User: The target is a peptidoglycan-binding domain-containing protein from Streptomyces, and the binder is a nanobody.

Target sequence: TPTPTPPAADPDGPGTLREGATGPEVTELQERLLRIPDVYRDGSTSGRYDPALTAAVARFQLWYGIRGDETGVYGNDTRLALESRTAPVVD

Starting nanobody: DVQLQESGGGLVQAGGSLRLSCAASGSISDFEISGWWRQAPGKEREFVARIMNDGSTLLADSVKGRFTISIDSAENTLALQMNRLKPEDTAVYYCFALDDRLYWGQGTQVTVSS

The predicted pose of the binder on its target:
Amino acid sequence: TPTPTPPAADPDGPGTLREGATGPEVTELQERLLRIPDVYRDGSTSGRYDPALTAAVARFQLWYGIRGDETGVYGNDTRLALESRTAPVVD
Amino acid sequence: DVQLQESGGGLVQAGGSLRLSCAASGSISDFEISGWWRQAPGKEREFVARIMNDGSTLLADSVKGRFTISIDSAENTLALQMNRLKPEDTAVYYCFALDDRLYWGQGTQVTVSS
Repeated sequence: TPTPTPPAADPDGPGTLREGATGPEVTELQERLLRIPDVYRDGSTSGRYDPALTAAVARFQLWYGIRGDETGVYGNDTRLALESRTAPVVD
Repeated sequence: DVQLQESGGGLVQAGGSLRLSCAASGSISDFEISGWWRQAPGKEREFVARIMNDGSTLLADSVKGRFTISIDSAENTLALQMNRLKPEDTAVYYCFALDDRLYWGQGTQVTVSS
């Protein structure tokens, strides 16, 4: 049986980000999380999905009751919730 | 480095009760958020419950009304009280705790026989 570390049993769908990911999609995630109060403490826009970002995604999910993605993994449910809370009013 | 240890798993007949505990190498009450996930054989992991340091709780719809999550202040442990257990509750239960990092336990087996 697997020992639980960051969950890895779920196959990645398009656009899912998890610890170890890099790139502009991670930077966008970081930027959006920085706009949510008190979620991404000592956060950065490094473009690297590090353990601090994992904790921030988990905190967002747990505070806002997002249960469709694994804790700490930025999947479709988490993305929709985050984008809805950080979308510009007029774009 | 934080270590989480689950206990209280085992075999129980349907309709019975079981109480899981999770201890941290420090103190579980030091964590902002803690909770439980489970994984049944051949299935994806499923959220069960979490409790925040302000006492607020969230439970999955499938266990609402049957399970209670709490911090046991006497034992300084995270607890999951599981009542009216069903065979569908059979799974490995993992505790987690969150502060500046996300930590997971090793898991404890719960088997509910019919």

Where do they meet?

Advisor: The site is a helical face of the target bearing Ala55, Ala58, Arg59, Leu62 and Trp63, flanked by loop residues Arg41, Arg67 and Thr71. Numbering is sequential along each chain, not an antibody scheme. All structures and outcomes here are computed, not measured.

User: Does L98S reduce the nanobody's affinity?

Advisor: Yes, predicted affinity falls sharply. Leu98 in CDR3 rests against the target's Ala55, Ala58 and Arg59, and the mutant cannot be placed reliably. Serine is probably too small and polar to cover that patch.

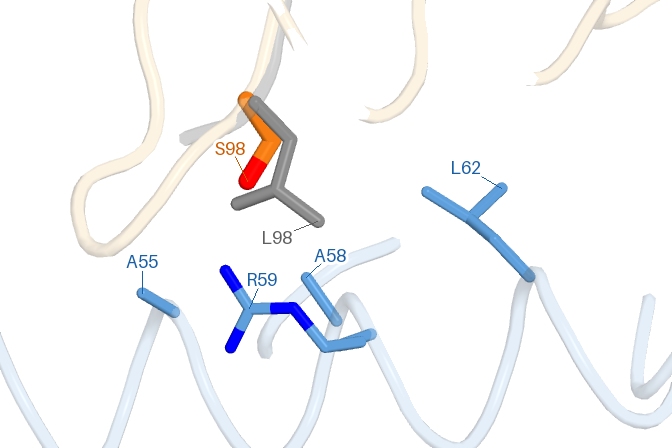
L98S laid onto the earlier pose, with the old side chain gray, the new one orange, and target Ala55, Ala58, Arg59 and Leu62 blue. Each close-up shows one of several predicted models, with close polar atoms joined by dashes; the description keeps to bonds found in a majority of the models.

User: Does R50Y+L102I gain or lose affinity against the baseline, our best design so far?

Advisor: It loses predicted affinity. Arg50 in CDR2 hydrogen-bonds to the backbone of target Leu62, and Leu102 in CDR3 touches target Thr71. The mutant's placement is uncertain, and this pair alone cannot show which mutation is responsible.

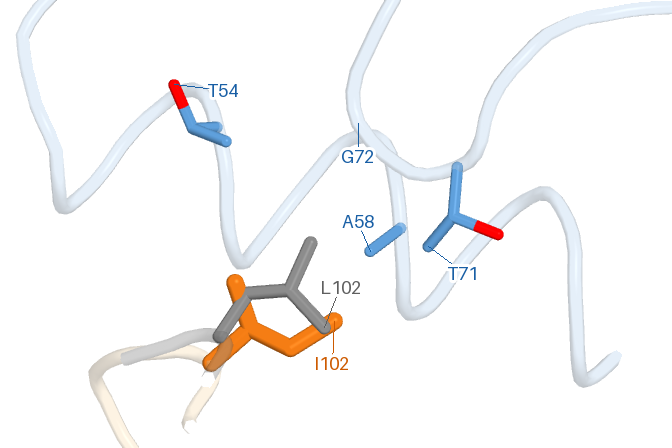
L102I beside target Thr54, Ala58 and Thr71.

User: How does R50Y+L58V compare?

Advisor: It is predicted to bind better and becomes the baseline. Tyr50 keeps the backbone hydrogen bond and packing with target Leu62. The shorter Val58 in CDR2 only grazes target Arg67, which loses its bonds to binder Leu59 and Asp61, while binder Leu102 gains target Thr54. Shedding a positive charge near the target's arginines may help, but neither mutation is isolated.

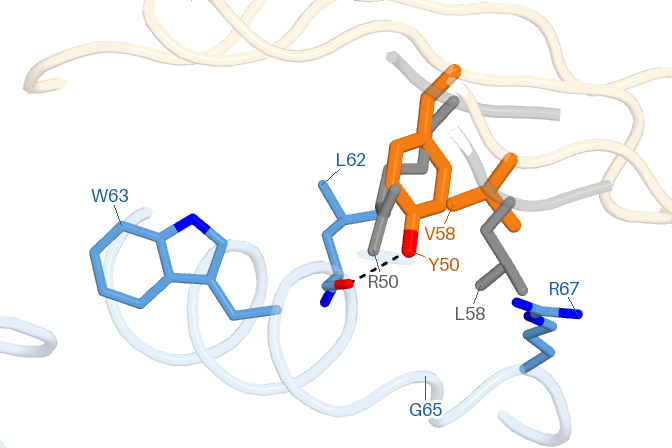
R50Y+L58V with target Leu62, Trp63, Gly65 and Arg67.

User: Can I order L98N+D99K without worrying about binding?

Advisor: No, binding is expected to drop steeply, and no dependable arrangement emerges. In CDR3, Leu98 covers the target's alanines and Asp99 makes a backbone hydrogen bond to target Arg59. Polar asparagine may suit the patch poorly, and lysine may repel the arginine.

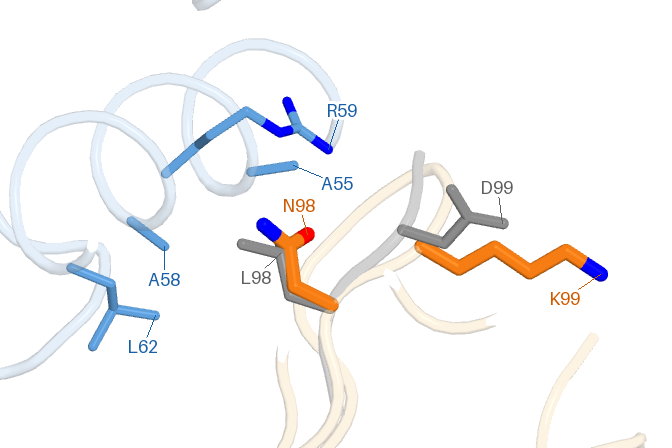
L98N+D99K laid onto the earlier pose, near target Ala55, Ala58 and Arg59.

User: Is L102I alone an improvement?

Advisor: No, it is a predicted step backward. Leu102 nestles against target Thr54, Ala58 and Thr71, which isoleucine only brushes. The nanobody shifts, separating its Trp37 from target Thr71 and its Leu98 from target Ala58. Branching nearer the backbone seems to fit less well.

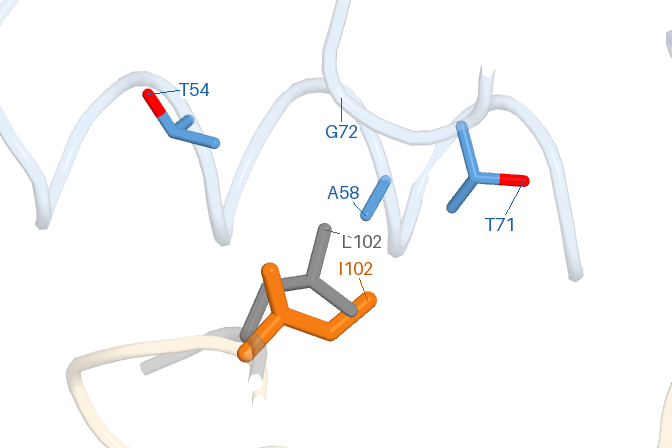
L102I with target Thr54, Ala58 and Thr71.

User: Does L98E reduce affinity?

Advisor: Yes, greatly in the prediction, leaving no trustworthy pose. Target Arg59 might look like a partner for glutamate, but leucine also covers target Ala55 and Ala58, where burying a charge is probably costly.

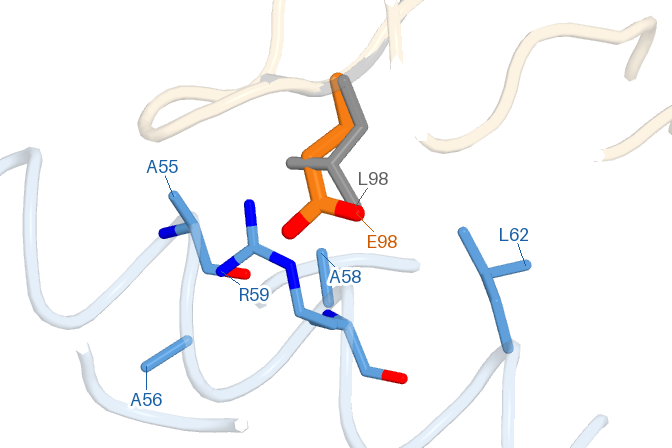
L98E laid onto the earlier pose, near target Ala55, Ala58 and Arg59.

User: Does I33V+V58L gain or lose affinity?

Advisor: It loses modelled affinity. Val33 in CDR1 keeps target Leu62 and adds Trp63, and the restored Leu58 leans on target Arg67, while binder Leu102 loses target Ala58. These mixed changes do not clearly explain the decline.

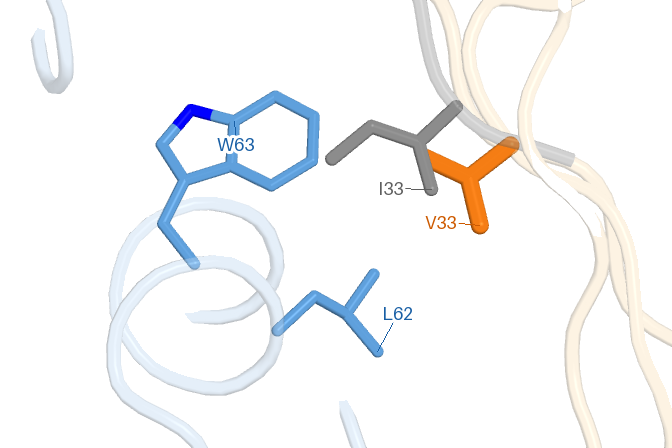
I33V beside target Leu62 and Trp63.

User: How does binding compare following E32D+Y50R?

Advisor: It is predicted to be far worse, with the pose unresolved. Glu32 in CDR1 forms salt bridges with target Arg41 and Arg59, which the shorter aspartate may struggle to reach. Position 50 also gives up its ring against target Leu62, so the blame cannot be assigned.

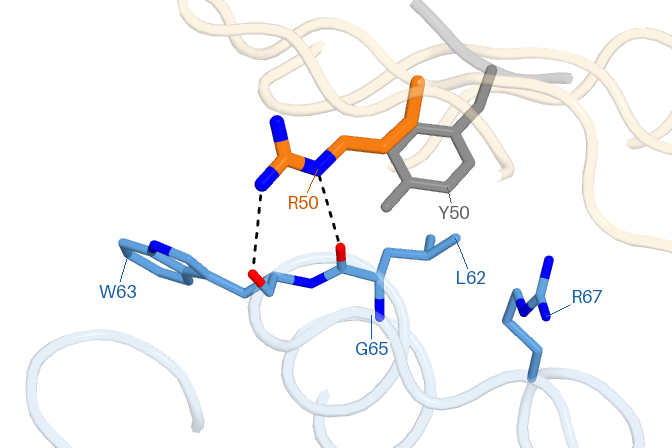
Y50R with target Leu62, Trp63 and Arg67.

User: Can I order F96A without losing binding?

Advisor: Yes, binding is expected to improve, and this becomes the baseline. Phe96 in CDR3 touches target Leu62, whereas alanine makes no consistent contact. Framework Trp37 now reaches that leucine, perhaps because removing the ring makes room. Contacts elsewhere disappear, including a salt bridge from binder Arg45 to target Glu70, so the explanation is incomplete.

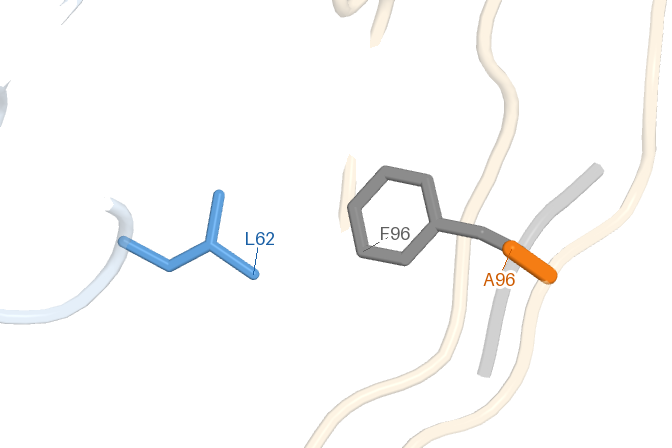
F96A beside target Leu62.

User: Is R101W an improvement?

Advisor: No, it is a large predicted setback. Both arginine and tryptophan at this CDR3 position lie against target Pro51, so the contacts do not explain it.

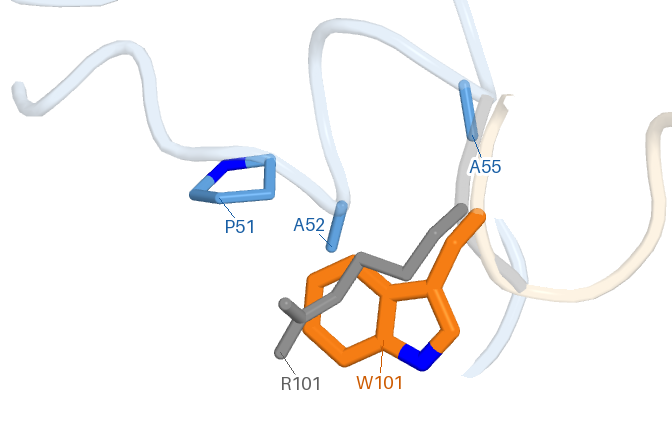
R101W with target Pro51, Ala52 and Ala55.

User: Does M52Q reduce affinity?

Advisor: No, it raises predicted affinity and joins the baseline. Met52 in CDR2 scarcely reaches target Trp63, whereas glutamine hydrogen-bonds to it. Binder Glu32 and Ile33 also settle against that tryptophan, suggesting the amide helps seat this edge of the interface.

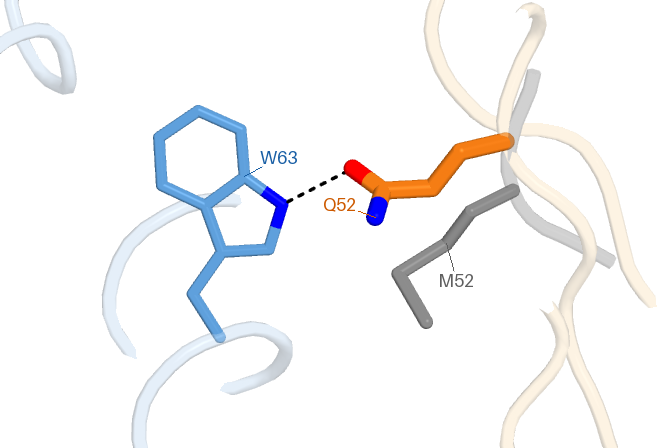
M52Q beside target Trp63.

User: Does V58P gain or lose affinity?

Advisor: It loses a great deal of predicted affinity. Both residues merely skim target Arg67, but target Trp63 loses its hydrogen bond with binder Gln52 and its packing with binder Glu32. Proline's constrained backbone may distort CDR2.

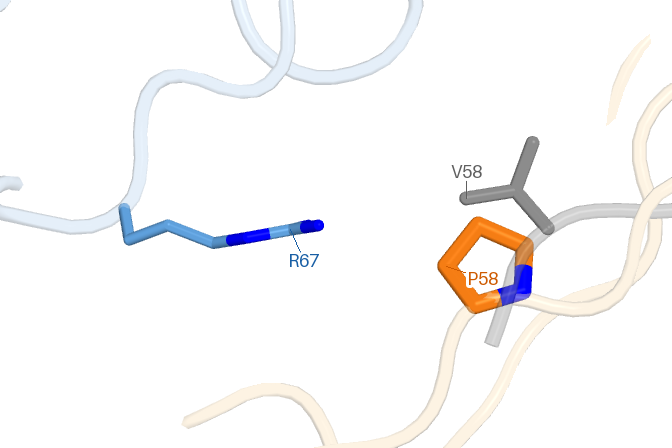
V58P beside target Arg67.

User: How does Y50L compare with the baseline?

Advisor: It is predicted to bind far worse. Leucine still touches target Leu62, but its side chain cannot donate tyrosine's hydrogen bond to that residue's backbone. Nonpolar contact alone appears insufficient.

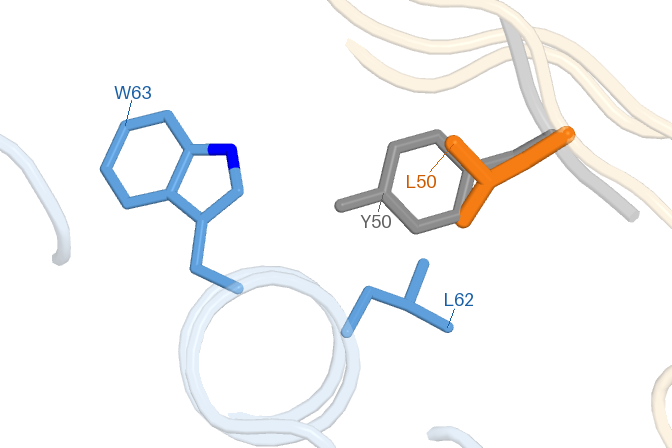
Y50L with target Leu62 and Trp63.

User: Is R101T safe to order?

Advisor: No, binding is expected to drop. Arg101 lies against target Pro51, while threonine only grazes target Pro51 and Ala55. Lost reach may contribute, though the tryptophan mutant suggests that contact alone is not enough.

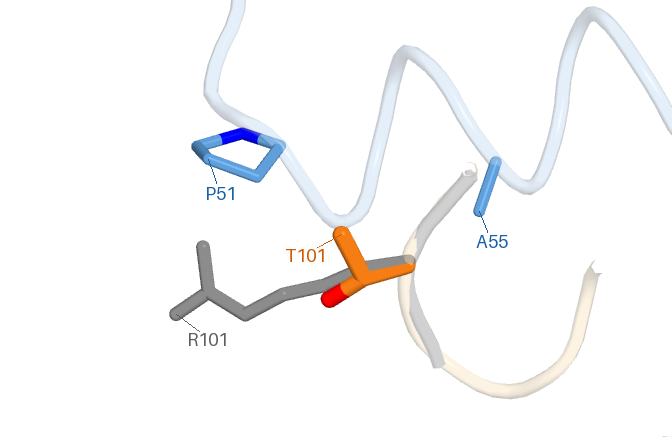
R101T with target Pro51 and Ala55.

User: Is Y50K+R101F an improvement?

Advisor: No, it is a major predicted step backward, without a reliable pose. Tyr50's hold on target Leu62 and Arg101's contact with target Pro51 are both at stake, and either mutation could be responsible.

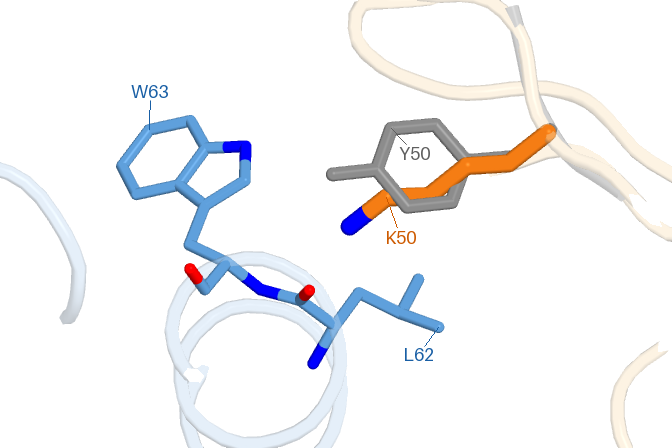
Y50K laid onto the earlier pose, near target Leu62 and Trp63.

User: Does R101P reduce affinity?

Advisor: Yes, computed affinity drops heavily, and the placement becomes uncertain. Like the other replacements here, proline removes the long, charged side chain beside target Pro51. It may also bend CDR3.

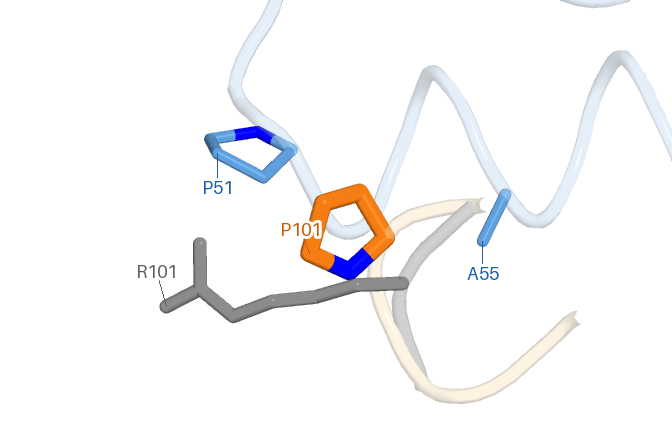
R101P laid onto the earlier pose, near target Pro51 and Ala55.

User: Does I33W+Q52L gain or lose affinity?

Advisor: It loses much of its predicted affinity, with no settled pose. Tryptophan may crowd the space Ile33 fills against target Leu62 and Trp63, and leucine cannot reproduce Gln52's hydrogen bond to the latter. Their effects cannot be separated.

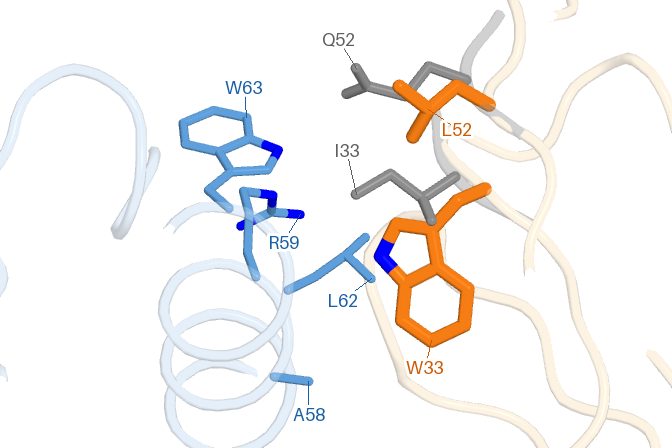
I33W+Q52L with target Ala58, Arg59, Leu62 and Trp63.

User: Which design is best overall?

Advisor: The nanobody carrying R50Y+M52Q+L58V+F96A. It is predicted to bind far better than the start, and its interface is modelled with confidence.

Final sequence: DVQLQESGGGLVQAGGSLRLSCAASGSISDFEISGWWRQAPGKEREFVAYIQNDGSTVLADSVKGRFTISIDSAENTLALQMNRLKPEDTAVYYCAALDDRLYWGQGTQVTVSS

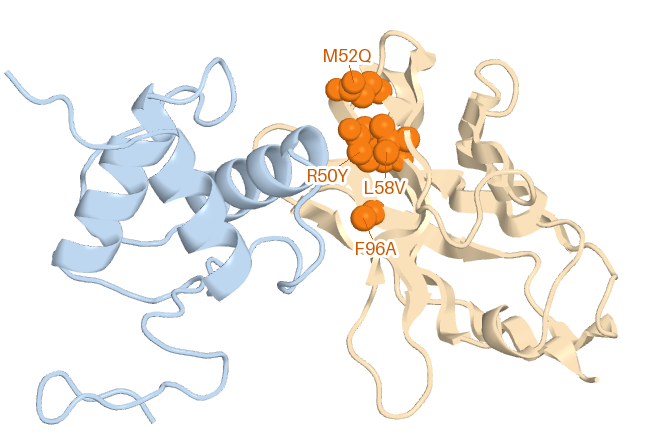
The whole final complex, with the target pale blue, the binder pale orange and the side chains that differ from the start as orange spheres.

User: What does this target want from a binder?

Advisor: The predictions favor nonpolar cover for its helical face: binder Leu98 over target Ala55 and Ala58, Ile33 against target Leu62 and Trp63, and Leu102 against target Thr54 and Thr71. Framework Trp37 and Phe47 add aromatic packing on target Leu62.

They also favor well-placed polar partners: binder Tyr50 for the backbone of target Leu62, Gln52 for target Trp63, Trp37 for target Thr71, and Glu32 for target Arg41 and Arg59, with binder Asp99 adding a backbone hydrogen bond to the latter. Small alanine is preferred to phenylalanine at binder position 96, and arginine beats every replacement tried at 101.

In the binder, they disfavor polar or charged residues at 98, leucine at 50, isoleucine at 102, and proline at 58 or 101.